Side-chain replacements in a minibinder for D-aminoacyl-tRNA deacylase

The target is the D-aminoacyl-tRNA deacylase of Paraburkholderia phytofirmans, an enzyme that removes D-amino acids from tRNA. Its site consists largely of β-strands, with exposed backbone edges and hydrophobic side chains bordered by loops and helices. All structures and binding effects described here are computed, and none is measured.

Target sequence: MIALIQRVRRAEVRVADRVTGAIEAGLLALVCAERGDSEAAADRLLAKVLGYRVFSDAAGKMNLSVQNLDGAGRAGGLLLVSQFTLAADTNSGLRPSFTPAAPPDEGKRLFDYFVAAARAKHPIVETGEFGADMQVSLVNDGPVTFWLQTNA

Starting binder, 65 residues: ELLRQTIDVERIPGGTRVLISQYDEDGNLVSENPMTVPDSDDDDRVGALVLDSDDREPVYDLPAF

Predicted structure:
Amino acid sequence: MIALIQRVRRAEVRVADRVTGAIEAGLLALVCAERGDSEAAADRLLAKVLGYRVFSDAAGKMNLSVQNLDGAGRAGGLLLVSQFTLAADTNSGLRPSFTPAAPPDEGKRLFDYFVAAARAKHPIVETGEFGADMQVSLVNDGPVTFWLQTNA
Amino acid sequence: ELLRQTIDVERIPGGTRVLISQYDEDGNLVSENPMTVPDSDDDDRVGALVLDSDDREPVYDLPAF
């Protein structure tokens, strides 16, 4: 399961001119379930996303996670957006071994699981709309970007 | 300023190449930042792109894999 996380000052998702989710300071997380992913892989990925120390402390060092972005217990926003294209899959005459995106039904199930798990552990969770034509907008805080990936 | 972005992902020998392109509200390209995520035999993969204004390496105390 893949999460491309970006540190933002704010971010939003629009579908057909409506905002489906928006955050201020926090993480934009583009999430892709891969074929054969488990709920355990989703749980491990979520623990990484929530625990990754990408926010600066008072000394200017990235020692703080989204769970405590100011060092005083303030949680940042977590904006979760499904992005199946993170699992690159080529059907050219080449046969490299790699894990494609999960089928749409399984991808939706695992994304919904990941969102529910995130809401159980984090106070500010916003989402896109799975399978929609989503327009994502952000204000960088950095930029600081991490590719996080867990196996099944 | 709100930016829009595109993310292009390509399998390459030994890893995954990720290109993050960001655009202003007028559609002008503002930045284009590549990163490479190496293949790993370990359970987990990590790739990083940090463009801090101070050009400093991030302080890692996170599980790598």

At the start, the binder's fourth strand and adjoining loops pair with the target's backbone from P143 to N151. Its first strand pairs with target L138 and lies over target L4, L30 and L86. Each mutant is made from, and compared with, the best design so far.

1. E1→N/D43→P/P58→M ranks lower. Proline has no amide hydrogen to donate, and loop position 43 loses its backbone bonds to target N151. The binder shifts, and M58 pairs with target L138 while binder L3 lets go. Position 1 contributes little in either form.

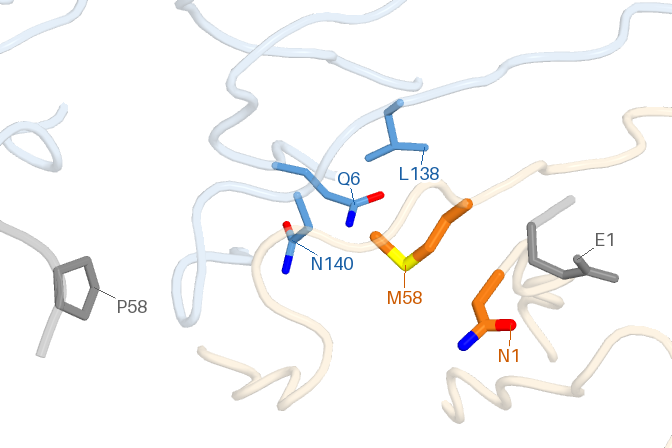
P58→M and E1→N near target Q6, L138 and N140, with the old binder overlaid on the new pose, old side chains gray, new ones orange and target residues blue. Here and below, any dashes link polar atoms that lie close in one sampled model; a bond that most other predictions lack is treated as absent in the text.

2. With V37→L/A48→Q/P63→F, predicted affinity is lower. The enlarged strand residues 37 and 48 still meet target W147 and F146, respectively, and F63 finds no partner. The binder moves and its D43 and D44 lose contacts with target N151 and K48, perhaps because the added bulk fits poorly.

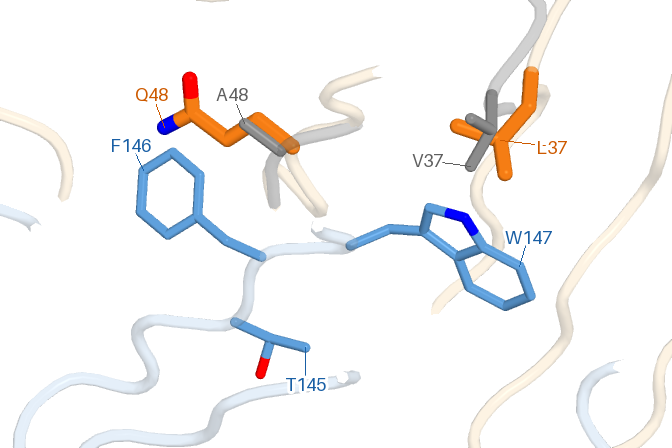
A48→Q and V37→L beside target T145, F146 and W147.

3. L2→M/L49→R/D52→E leaves the ranking essentially unchanged and is not kept. M2 extends its reach to target R10, E12 and V139, while loop residue E52 stays clear of the target. R49 retains the bond to target T145, which runs through the backbone and so can survive a very different side chain.

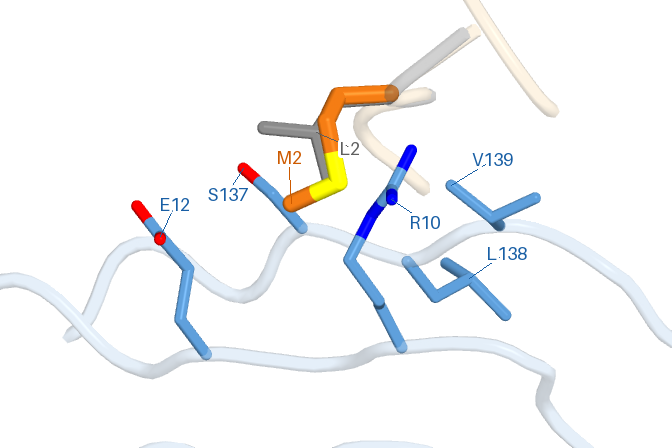
L2→M with target R10, E12, S137, L138 and V139.

4. The modelled interface deteriorates sharply with I20→R/D44→G/G47→R, and the binder can no longer be placed reliably. Previously, I20 rested against target T145, D44 formed a salt bridge with target K48, and G47 paired with target W147. Crowding by the arginines and loss of the bridge are both possible causes.

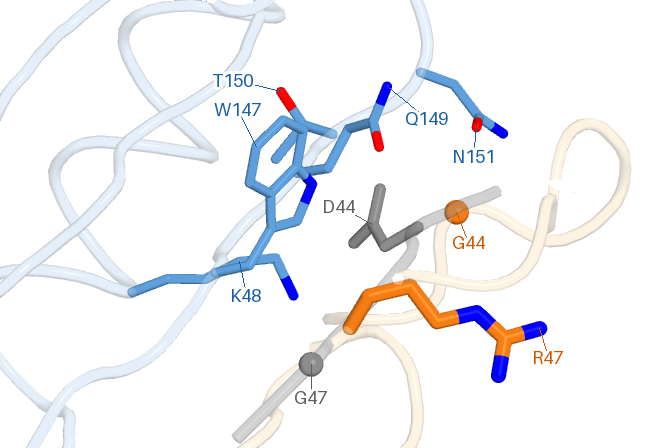
D44→G and G47→R with target K48, W147, Q149, T150 and N151.

5. L2→F/A48→L/P58→D ranks far lower. F2 reaches the same target residues as M2 in mutant 3, which casts suspicion on the other replacements. L48 only grazes target F146, where alanine fitted, and D58 gives up proline's hydrophobic contact with target M62.

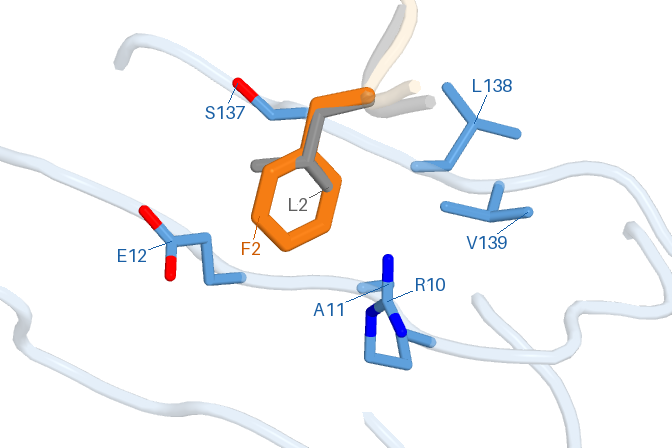
L2→F with target R10, E12, S137, L138 and V139.

6. Predicted affinity is much lower for E1→M/I7→S/D44→G. Small, polar S7 cannot replace isoleucine's cover of target L4 and L30, and G44 loses the salt bridge to target K48. M1 remains peripheral. Binder V9 and I20 also come away from target W147 and T145, suggesting a general loosening.

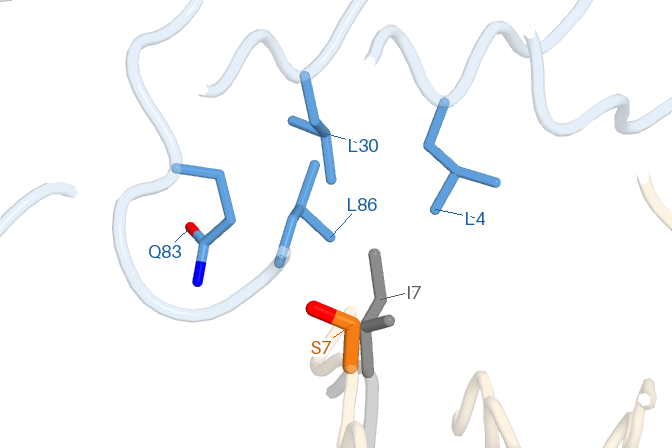
I7→S facing target L4, L30, Q83 and L86.

7. The modelled interface deteriorates with I7→M/R45→S/V46→I. M7 stays hydrophobic but trades target L4 for Q83 and L86. In the fourth strand, S45 loses arginine's backbone and side-chain bonds to target Q149, and I46 slips off target L148. The end of the strand pairing appears to fray.

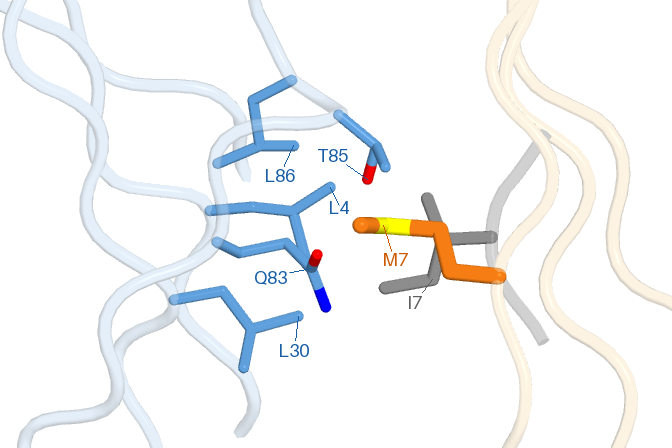
I7→M among target L4, L30, Q83, T85 and L86.

8. L3→I/Q5→T/P63→R ranks far lower and yields no dependable binding pose. In the first strand, L3 had paired with target L138 and Q5 had hydrogen-bonded to target Q6, whereas P63 had no lasting contact. Threonine may be too short to stand in for glutamine, but this effect is not isolated.

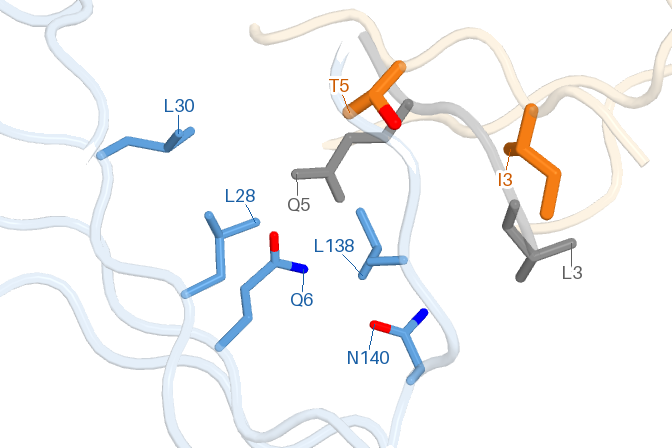
Q5→T and L3→I near target Q6, L28, L30, L138 and N140.

9. Predicted affinity is lower with V37→I/L62→F/P63→I. I37 keeps target W147, and I63 only brushes the surface. As the binder shifts, position 62 leaves target Y52, reaches target L30 and L138, and pairs with target V136. These gains may not offset the loss of binder D43's backbone bonds to target N151.

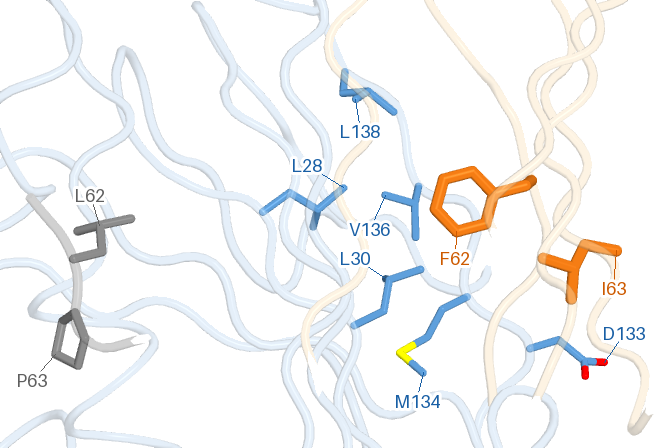
L62→F and P63→I near target L30, M134, V136 and L138, with the old binder overlaid on the new pose.

10. L51→E/P58→L/F65→R ranks far higher and becomes the best design so far. E51 preserves the pairing with target P143. The pose changes, and L58, able to donate a backbone hydrogen bond as proline cannot, pairs with target L138 in place of binder L3. The binder's fifth strand now runs along this edge, with Y60 bonded to target V136. R65 reaches target F84, P104 and the backbones of A102 and G131, where F65 had no stable contact. M58 made the same pairing in lower-ranking mutant 1, so that bond alone does not ensure a gain.

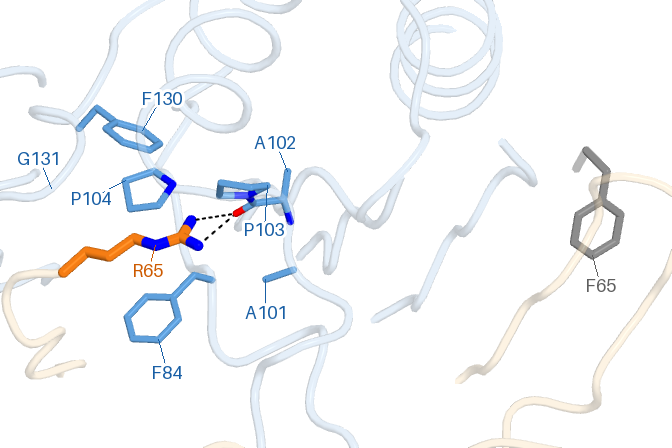
F65→R near target F84, A102, P104 and G131, with the old binder overlaid on the new pose.

11. V9→P/T16→I/E57→P ranks lower. I16 gains hydrophobic contact with target F98 and W147, P9 exchanges target A88 for F98, and P57 draws away from the target. Both prolines fall in strands, which they may distort. The binder shifts, and its D43 loses a salt bridge to target R44.

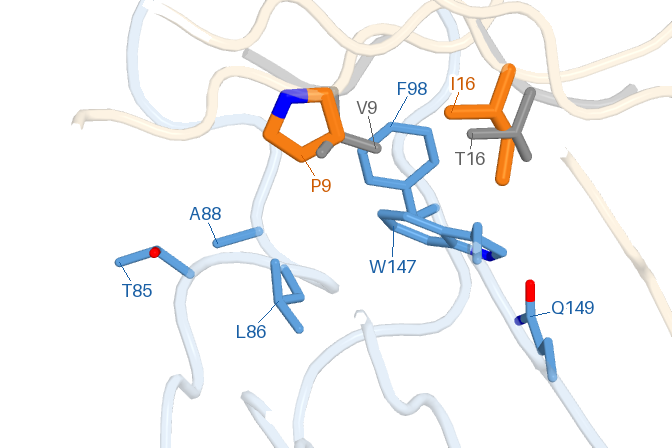
V9→P and T16→I with target L86, A88, F98 and W147.

12. For E51→V/Y60→W/A64→G, predicted affinity is lower. V51 bonds to target N140 instead of pairing with target P143, and G64 loses a backbone bond to target D133. W60 keeps its bonds to target Q6 and V136 and gains L4, but leaves L28 and L138. The larger ring thus rearranges the packing without clearly adding to it.

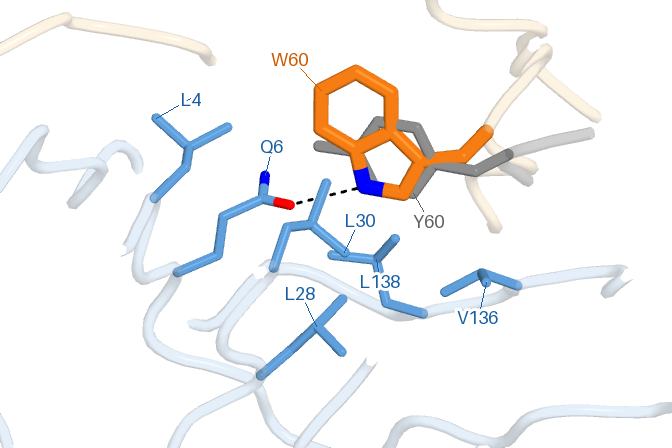
Y60→W among target L4, Q6, L28, L30, V136 and L138.

13. The modelled interface deteriorates greatly with D43→P/R45→E/V50→F. P43 forfeits the salt bridge to target R44 and bonds to target K48 and N151, while E45 no longer pairs with target Q149. F50 leaves the hydrophobic patch of target M62, V144 and F146, probably being too large for it. Both ends of the fourth strand lose their hold.

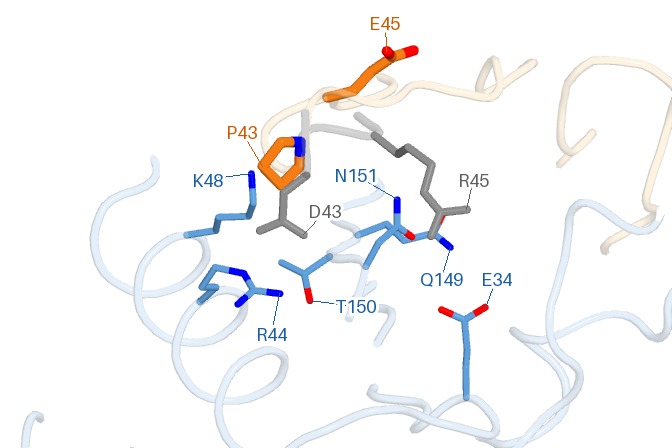
R45→E and D43→P with target R44, K48, Q149, T150 and N151.

14. Predicted affinity is higher with D55→P/Y60→I/P63→K, which is carried forward as the best design so far. Loop residue P55 stays against target R9, losing a salt bridge but also removing a negative charge close to target D141. I60 gives up tyrosine's bond to target Q6, yet keeps the pairing with target V136 and contact with L138. Relief of repulsion and isoleucine's preference for strands may both help. K63 hardly meets the target.

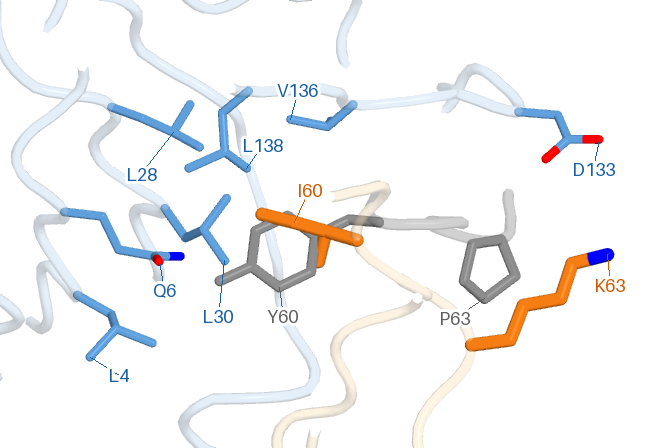
Y60→I and P63→K near target Q6, D133, V136 and L138.

15. R45→L/G47→L/L62→Y ranks far lower. Y62 gains contact with target V81 and pairs with target M134, though its backbone bond to target Q83 disappears. L47 still pairs with target W147. L45, however, loses arginine's bonds to target Q149, T150 and N151, echoing the detachment seen with serine and glutamate.

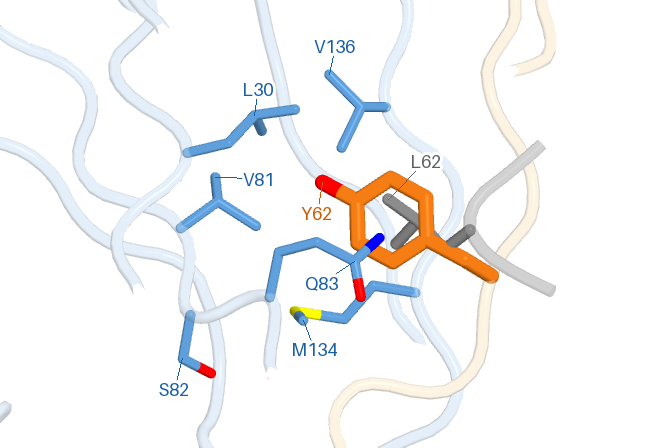
L62→Y with target V81, Q83, M134 and V136.

16. With R11→Q/R56→M/I60→K, predicted affinity is much lower. Q11 gains hydrogen bonds to target A88, T90 and R95, but M56 releases target N140 and K60 releases target V136 and L138. Lysine's charge probably suits that hydrophobic surface poorly. The binder shifts, and its L3 returns to target L138 as in the starting design.

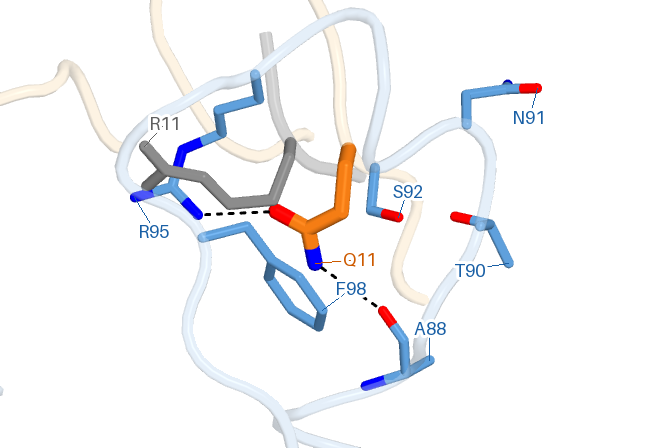
R11→Q beside target A88, T90, S92, R95 and F98.

17. The ranking stays about level with D42→E/D44→N/E51→D, and the replacements are not adopted. E42 remains peripheral, and D51 keeps the pairing with target P143. N44 loses the salt bridge to target K48, suggesting that this charge pair is dispensable here.

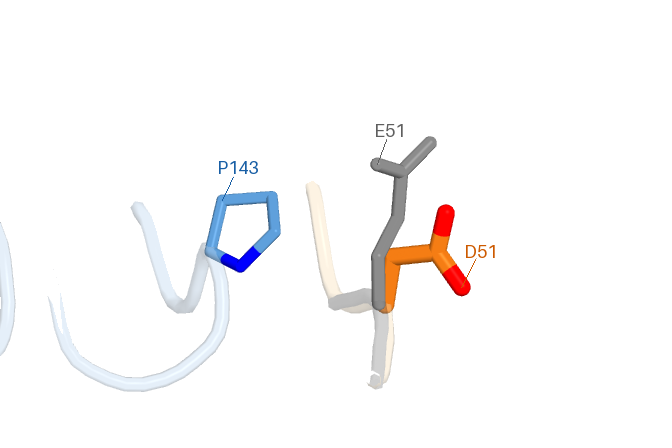
E51→D next to target P143.

The best design overall is mutant 14, which carries L51→E/D55→P/P58→L/Y60→I/P63→K/F65→R. It ranks far higher than the start, and its interface is predicted with confidence.

Final sequence: ELLRQTIDVERIPGGTRVLISQYDEDGNLVSENPMTVPDSDDDDRVGALVEDSDPRELVIDLKAR

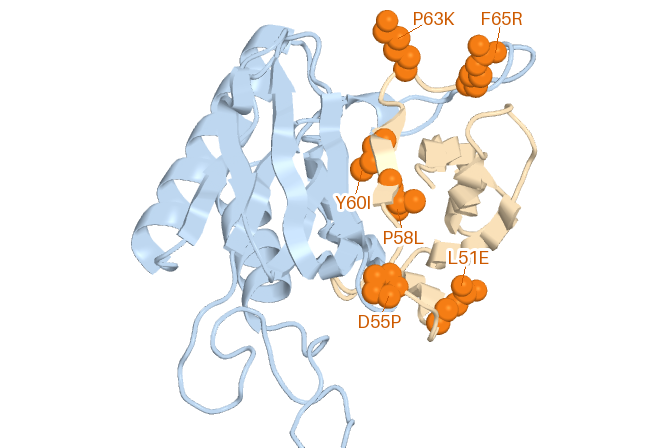
The final complex, with the target pale blue, the binder pale orange and side chains that differ from the start as orange spheres.

The predictions favor a binder that pairs with two backbone edges of this target: binder residues 45–53 along target Q149 to G142, and binder residues 56–60 along target N140 to V136. Because replacements came in groups, individual preferences are inferences. The first edge appears to want aspartate at binder position 43, opposite target R44, and arginine at 45. Small residues suit positions 47 and 48, and valine suits 46 and 50, whereas 49 and 51 tolerate some variety. The second edge favors R56 followed by aliphatic L58, I60 and L62, with proline acceptable in the loop at 55. Hydrophobic binder residues I7, V9, V18 and V37 cover target L4, L86 and W147, and binder Q5 bonds to target Q6.

The predictions disfavor proline at binder position 43 or within the pairing strands, bulk at 47, 48 or 50, serine at 7, and charge at 58 or 60. Extra contacts elsewhere do not appear to compensate when either edge comes loose.